Target: DUF1488 domain-containing protein from Bradyrhizobium.

Target sequence: MFLTYAGRASATRRAQTQTAKRPARGTCNLIGLTMIDFPNHSRSYDRTRHAVRFWGHDSAIEASFFIDEDALKRLQPGTHSSESGFLIAFDSNRDLICAAAAKKYVRGSRGSYDLLAGDF

Starting nanobody (VHH), numbered sequentially rather than by an antibody scheme: EVQLLESGGGLVQPGGSLRLSCAASGFTINDYHMLWVRQAPGKGPEWVSGIFPGSDNTYYADSVKGRFTISRDNSKNTLYLQMNSLRAEDTAVYYCARGGDEYQTDMLGSKYRGQGTLVTVSS

The predicted pose of the binder on its target:
Amino acid sequence: MFLTYAGRASATRRAQTQTAKRPARGTCNLIGLTMIDFPNHSRSYDRTRHAVRFWGHDSAIEASFFIDEDALKRLQPGTHSSESGFLIAFDSNRDLICAAAAKKYVRGSRGSYDLLAGDF
Amino acid sequence: EVQLLESGGGLVQPGGSLRLSCAASGFTINDYHMLWVRQAPGKGPEWVSGIFPGSDNTYYADSVKGRFTISRDNSKNTLYLQMNSLRAEDTAVYYCARGGDEYQTDMLGSKYRGQGTLVTVSS
């Protein structure tokens, strides 16, 4: 079981990077250069933020994401309102949560990313 | 004062093995998310592997999965990367880094990384 050692400071929402693809012009697509992966299956419950923190990796960048309790309850109705309940809800919906996180990710942003119920 | 010092790089033939070490001082590595990141000549950097604090939880880039193993020795405050079945594309400067300190961190620009150790895989 992993323990949270960091992950406090709040951050504002960052603008999503948009790359206009023009396939009719034959230009090579470099969308993969902006992709973020979630190979770190660790997550931690942040009692102060009422959220589960998780991490993505993009090249040498480590980015933090938080999904709040209301989003978890929306994804998994009946979720127990406890640390273990929210971690179970996260684990049960991890692929969907990581997909939503990838959509919010903007390379070069300085803050963390918040996933709210409206993101699902 | 936080310091990280990588060692163990060198010249090795394809199929060979190396073990990289990262001696940490000024903090206890078991309390932090620790990473290996590499940068090949003329290429952008990439994360390689991570280990979470207090941890059975490790993870790897797809390109190294099954060949590399991250570990630590808490009694020596040292992080390791065991690299087996090395390939030419593994040639890079390897850096250890402490993660989780900030919400979004470029590990190569962080003051919580070492100076790197060069691994060259060549016939």

All structures and binding effects described here are computed, not measured.

## Mutant 1: Y59K

Y59K, in the binder's CDR2, is predicted to weaken binding greatly, so the starting design remains the incumbent. Tyr59 rests against the target's Pro39, Asn40 and His57 and hydrogen-bonds to His57. With lysine, no reliable complex emerges, suggesting that a flexible, charged chain cannot replace the ring.

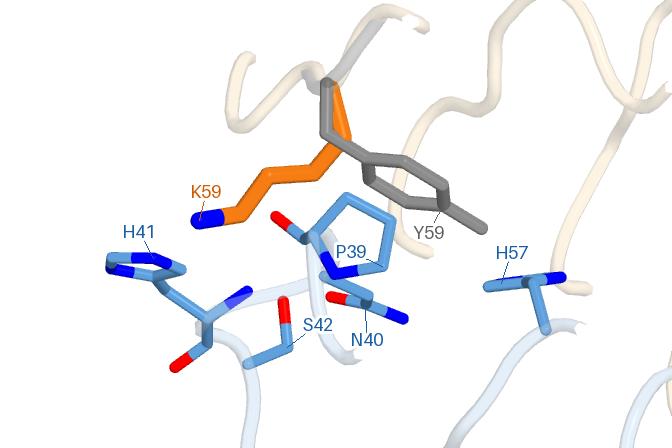
Y59K overlaid on the incumbent's pose, with the old side chain gray, the new one orange and target residues, including Pro39, Asn40 and His57, blue. Only one of the repeated predictions is pictured each time, with dashes for its possible hydrogen bonds; the text counts only contacts that most of the models share.

## Mutant 2: D56I+Y59T

The CDR2 pair D56I+Y59T scores far below the incumbent. Binder Asp56 has no stable contact to lose, whereas threonine removes the ring lying against target Pro39, Asn40 and His57. That makes Y59T the likelier cause, though the mutant cannot be placed with confidence.

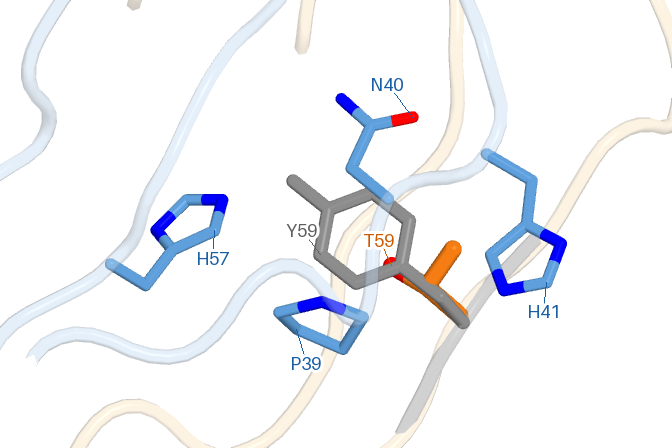
Y59T overlaid on the incumbent's pose, near target Pro39, Asn40 and His57.

## Mutant 3: M107L+G109R

M107L+G109R, in CDR3, is predicted to strengthen binding and becomes the incumbent. Like methionine, Leu107 makes a backbone hydrogen bond with target Ala60 and packs against Ala60 and Glu62. Arg109 finds no lasting partner, but neighboring Leu108 now also meets target Ala60. The loop may sit better, although neither substitution can be credited alone.

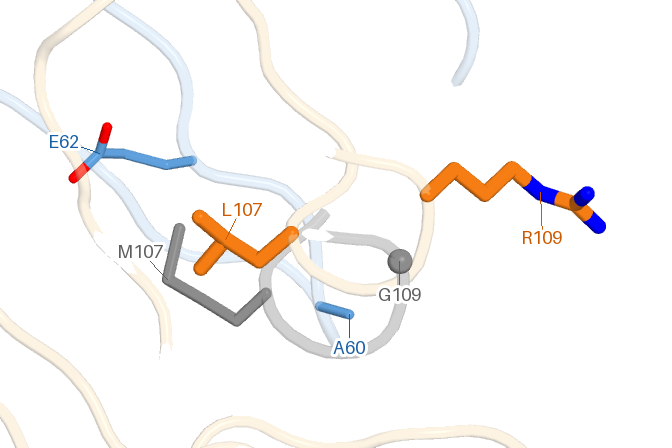
M107L+G109R with target Ala60 and Glu62.

## Mutant 4: F52T+D101Q

F52T+D101Q, spanning CDR2 and CDR3, is far inferior by the score. In the incumbent, Phe52 leans on target Asn40 and Ser42, while binder Asp101 makes no consistent contact. Losing the phenylalanine's packing might matter, but the mutant gives no dependable pose from which to judge.

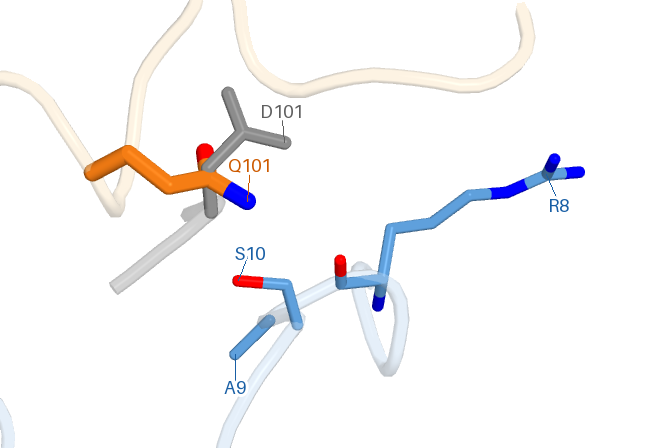
D101Q overlaid on the incumbent's pose, near target Arg8, Ala9 and Ser10.

## Mutant 5: D101Y+Y103D

D101Y+Y103D, in CDR3, is predicted to be harmless but brings no gain, and is not kept. Binder Tyr103 contacts target Ala11, Arg49, Arg53, Phe66 and Ser112. In a shifted pose, Asp103 lies against target Gly111 and Ser112 and retains the backbone pairing with Ser64, while binder Tyr101 only grazes target Arg53. The ring at 103 appears dispensable, unless new packing elsewhere offsets its loss.

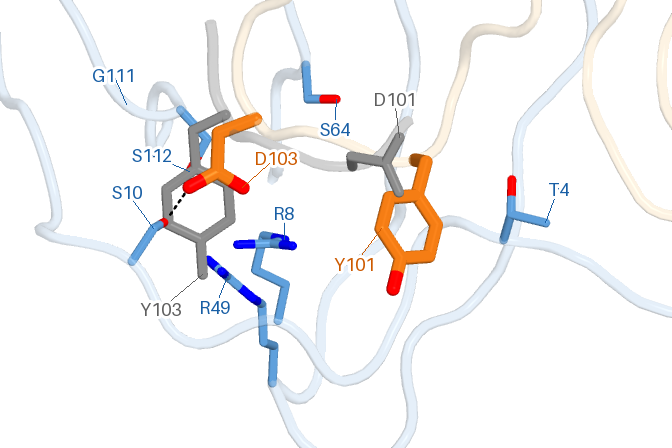
D101Y+Y103D with target Arg49, Ser64, Gly111 and Ser112.

## Mutant 6: G100S+Q104G

The CDR3 pair G100S+Q104G is predicted to be very harmful. The incumbent's Gly100 backbone hydrogen-bonds to target Glu62, and its Gln104 packs against target Ile61 while bonding to Tyr113 and the Ser109 backbone. The mutant has no convincing pose. Serine may crowd the loop, and glycine removes the glutamine's side-chain contacts; either could be responsible.

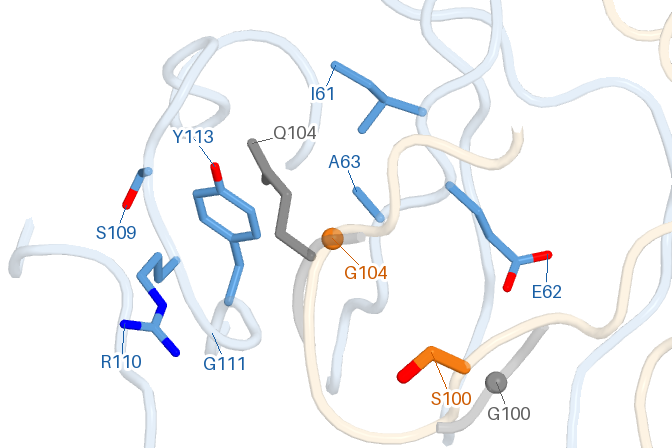
G100S+Q104G with target Ile61, Glu62, Ser109 and Tyr113.

## Mutant 7: Y103I

Y103I, in CDR3, scores above the incumbent and is carried forward. The tyrosine's contacts disappear, and Ile103 forms no persistent replacements. As the pose shifts, binder His33, Glu102 and Thr105 gain packing against target Trp55, Phe66 and Glu62, respectively, while binder Tyr59 and Gln104 lose hydrogen bonds. The benefit may come from this resettling, but the contacts do not clearly explain it.

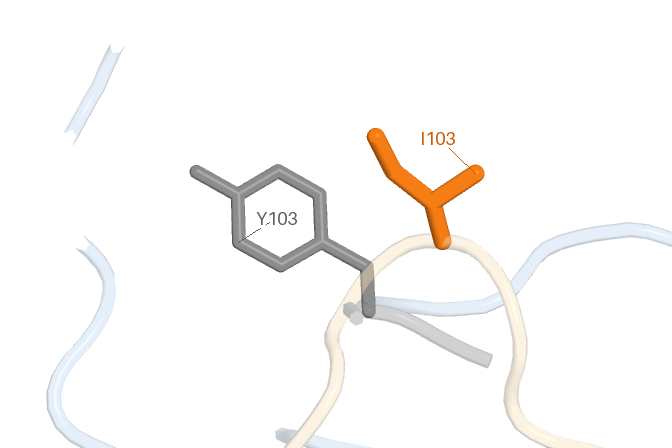
Y103I, with the old binder overlaid on the new pose and no target residue near enough to draw.

## Mutant 8: Y32I+Y59A

Y32I+Y59A is predicted to weaken binding sharply. Binder position 32, in CDR1, has no regular target partner before or after. In CDR2, Ala59 only brushes target Pro39 and Asn40 and no longer reaches His57, and the pose moves. The missing Tyr59 ring is the more plausible cause.

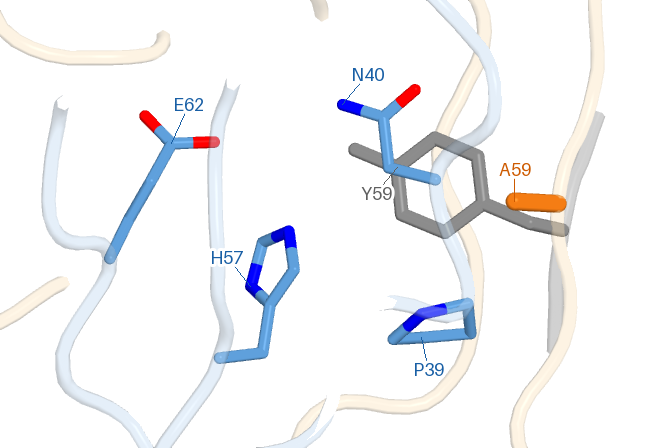
Y59A with target Pro39, Asn40, His57 and Glu62.

## Mutant 9: Y59T+T105N

Y59T+T105N scores far below the incumbent. In an altered pose, CDR2's Thr59 hydrogen-bonds to target Asn40 and touches Ser42, but gives up Pro39 and His57. In CDR3, Asn105 preserves the threonine's backbone pairing with target Glu62 and adds a hydrogen bond there, while losing Gly111. The new polar contacts apparently do not repay the lost packing.

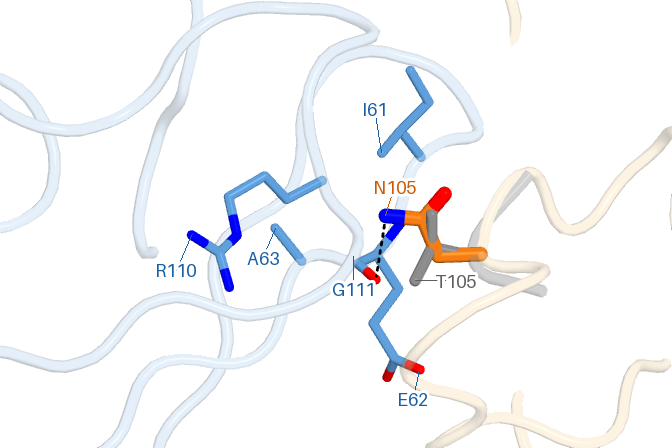
T105N with target Ile61, Glu62 and Gly111.

## Mutant 10: Y59A

On its own, Y59A in CDR2 is far inferior by the score. Alanine keeps contact with target Asn40 but loses Pro39 and His57, and the accompanying shift breaks binder Glu102's salt bridge to target Arg49. This mutant isolates position 59, supporting the inference that its broad aromatic side chain helps anchor the binder.

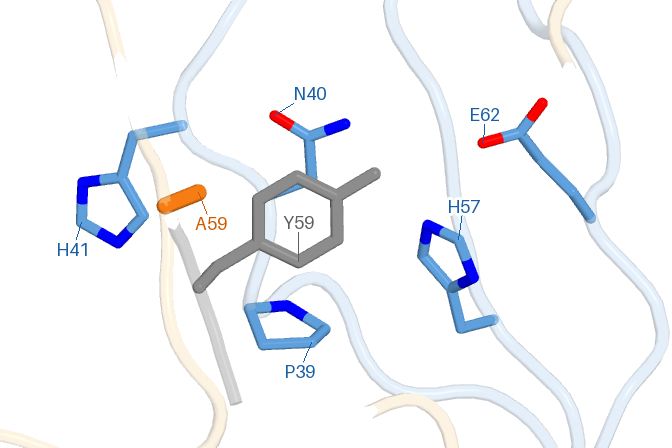
Y59A with target Pro39, Asn40, His41 and His57.

## Mutant 11: F52W+P53W

F52W+P53W, in CDR2, is predicted to be strongly harmful. Binder Phe52 sits against target Ser42 and Trp55, while binder Pro53 has no sustained contact. No trustworthy pose results. Adjacent tryptophans may be too bulky here, or losing proline may reshape the loop.

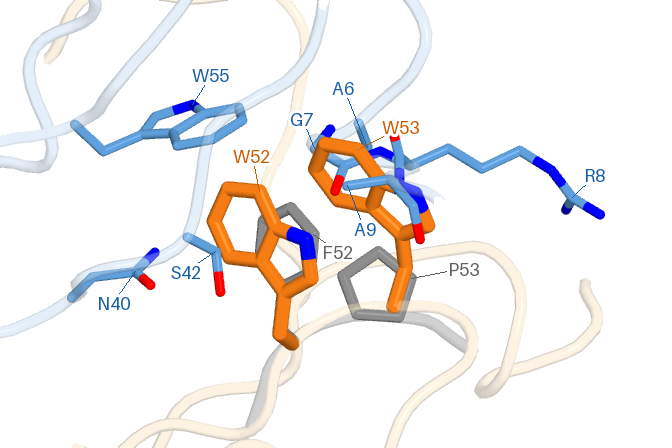
F52W+P53W overlaid on the incumbent's pose, near target Asn40, Ser42 and Trp55.

## Mutant 12: E102D+L108I

The CDR3 pair E102D+L108I scores below the incumbent. Binder Glu102 forms a salt bridge with target Arg49 and packs against Phe66; the shorter Asp102 instead bonds through its backbone to target Arg53. Binder Ile108 only skims target Ala60, where leucine packed, and the pose shifts. Both substitutions conserve chemistry, so reach or shape probably matters.

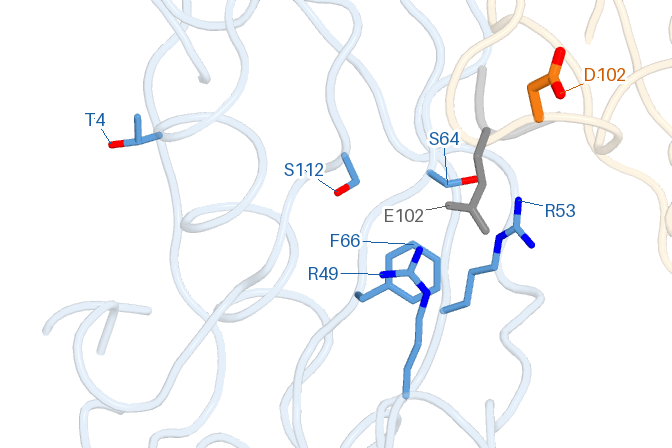
E102D with target Arg49, Arg53 and Phe66.

## Mutant 13: E102G

E102G, in CDR3, is predicted to weaken binding greatly. Contacts with target Arg49 and Phe66 give way to a backbone hydrogen bond to Arg53, and binder Ile103 takes over the packing against target Phe66 in a changed pose. Beyond removing the side chain, glycine may leave the loop too flexible.

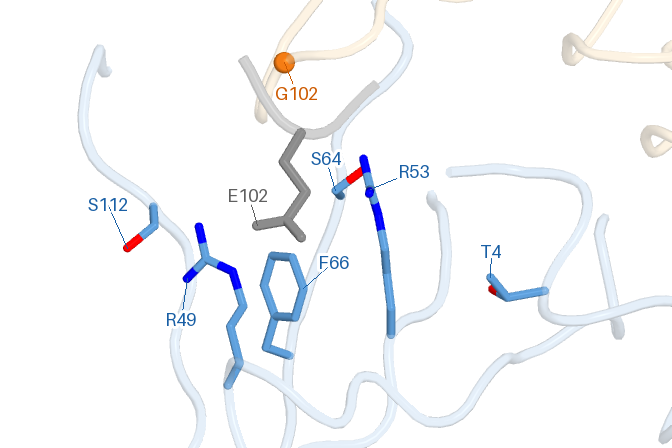
E102G with target Arg49, Arg53 and Phe66.

## Mutant 14: G100Q+L107K

By the score, G100Q+L107K in CDR3 is far inferior. The incumbent's Gly100 backbone bonds to target Arg53 and Glu62, and its Leu107 lies against target Ala60. The mutant cannot be positioned reliably. Glutamine may obstruct the close backbone approach, and lysine's charge may suit the nonpolar alanine poorly.

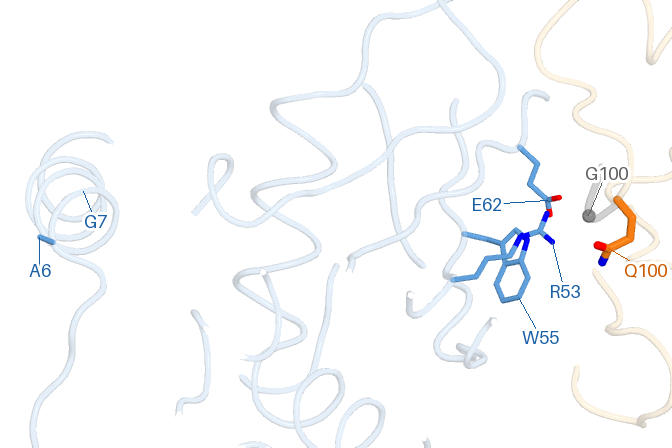
G100Q with target Arg53, Trp55 and Glu62.

## Mutant 15: H33F+F52Y

H33F+F52Y is predicted to be very harmful. His33, in CDR1, packs against target Trp55 and hydrogen-bonds to Glu62, a bond phenylalanine cannot make. In CDR2, tyrosine adds a hydroxyl to the ring beside target Ser42 and Trp55. Lost polarity or added bulk could be at fault, but there is no credible pose to distinguish them.

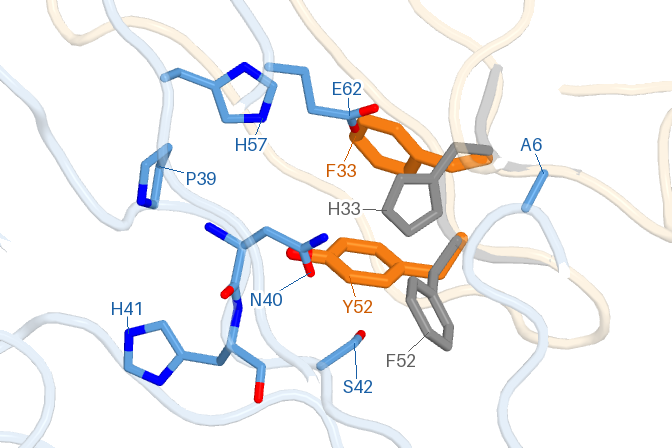
H33F+F52Y overlaid on the incumbent's pose, near target Asn40, Ser42 and Glu62.

## Mutant 16: T58Y

T58Y, in CDR2, scores below the incumbent. Neither side chain engages the target consistently, yet the pose shifts, separating binder His33 from target Trp55 and binder Glu102 from target Arg49. Other hydrogen bonds form, so the cost seems indirect and the contacts leave it largely unexplained.

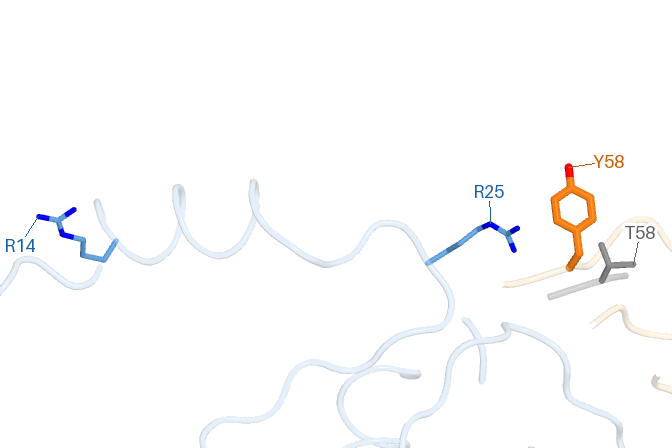
T58Y with target Arg14 and Arg25.

## Mutant 17: D31E+F52P

D31E+F52P is predicted to be helpful and becomes the incumbent. Position 31, in CDR1, remains without a stable contact. In CDR2, Pro52 keeps target Ser42 but releases Trp55. The pose adjusts: binder His33 switches its hydrogen bond from target Glu62 to Asn40, and binder Tyr59 regains its bond to target His57. Compact, rigid proline may favor this arrangement, though its effect is not separated from that of D31E.

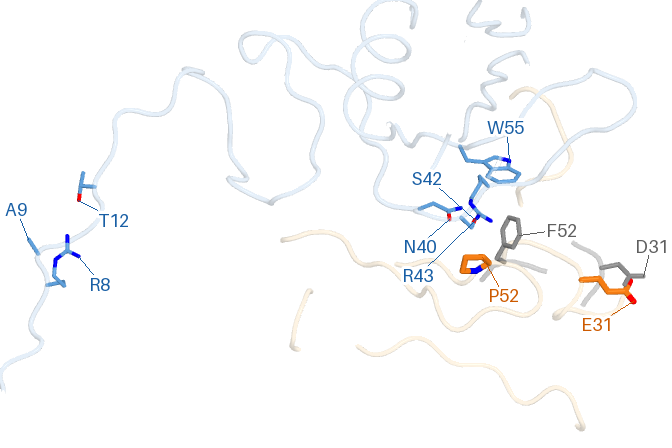
D31E+F52P with target Asn40, Ser42 and Trp55.

## Mutant 18: H33N+G100D

H33N+G100D, in CDR1 and CDR3, scores far below the incumbent. Binder Asn33 hydrogen-bonds to target Asn40 and Glu62 but lacks histidine's packing against Trp55. Binder Asp100 now contacts that tryptophan, keeping the backbone bond to target Glu62 and losing the one to Arg53. A carboxylate near Glu62 may be repelled, and the lost ring may also count.

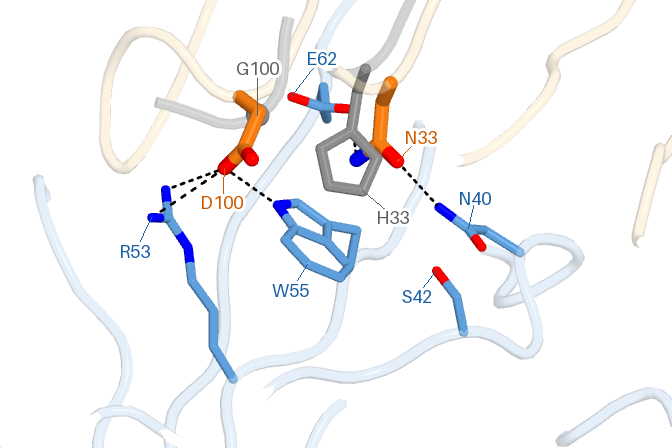
H33N+G100D with target Asn40, Arg53, Trp55 and Glu62.

## The resulting design

Mutant 17 is the best overall. It carries D31E+F52P+Y103I+M107L+G109R, scores far above the start and has a confidently predicted interface.

Final sequence: EVQLLESGGGLVQPGGSLRLSCAASGFTINEYHMLWVRQAPGKGPEWVSGIPPGSDNTYYADSVKGRFTISRDNSKNTLYLQMNSLRAEDTAVYYCARGGDEIQTDLLRSKYRGQGTLVTVSS

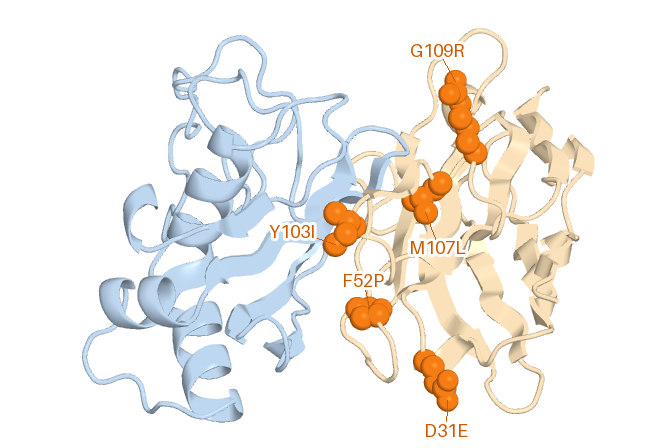
The whole final complex, with the target pale blue, the binder pale orange and side chains that differ from the start as orange spheres.

## What this target wants

The predictions favor a CDR3 that pairs its backbone with the target: binder Ile103, Thr105 and Leu107 bond to target Ser64, Glu62 and Ala60, respectively, along a strand and its adjoining loop. Aliphatic side chains suit this stretch, with binder Ile103 against target Phe66, Gly111 and Ser112, and binder Leu107 and Leu108 against target Ala60. Framework Trp47, never varied, extends the pairing to target Ser59.

The clearest side-chain preference is tyrosine at binder position 59, covering target Pro39, Asn40 and His57. Glutamate is favored at binder position 102, although its salt bridge is absent from the final model. Paired substitutions give more tentative support to the binder's His33, which offers both a ring and a hydrogen bond, its compact Pro52, its Gly100 for close backbone approach, and its Gln104 for reaching target Ile61 and Ser109.

The predictions disfavor small or charged replacements for binder Tyr59, shortening Glu102 and placing tyrosine at 58. They probably also disfavor a side chain at 100 and extra bulk at 52 and 53. An added hydrogen bond alone is a poor guide, since several mutants gain one and still score lower.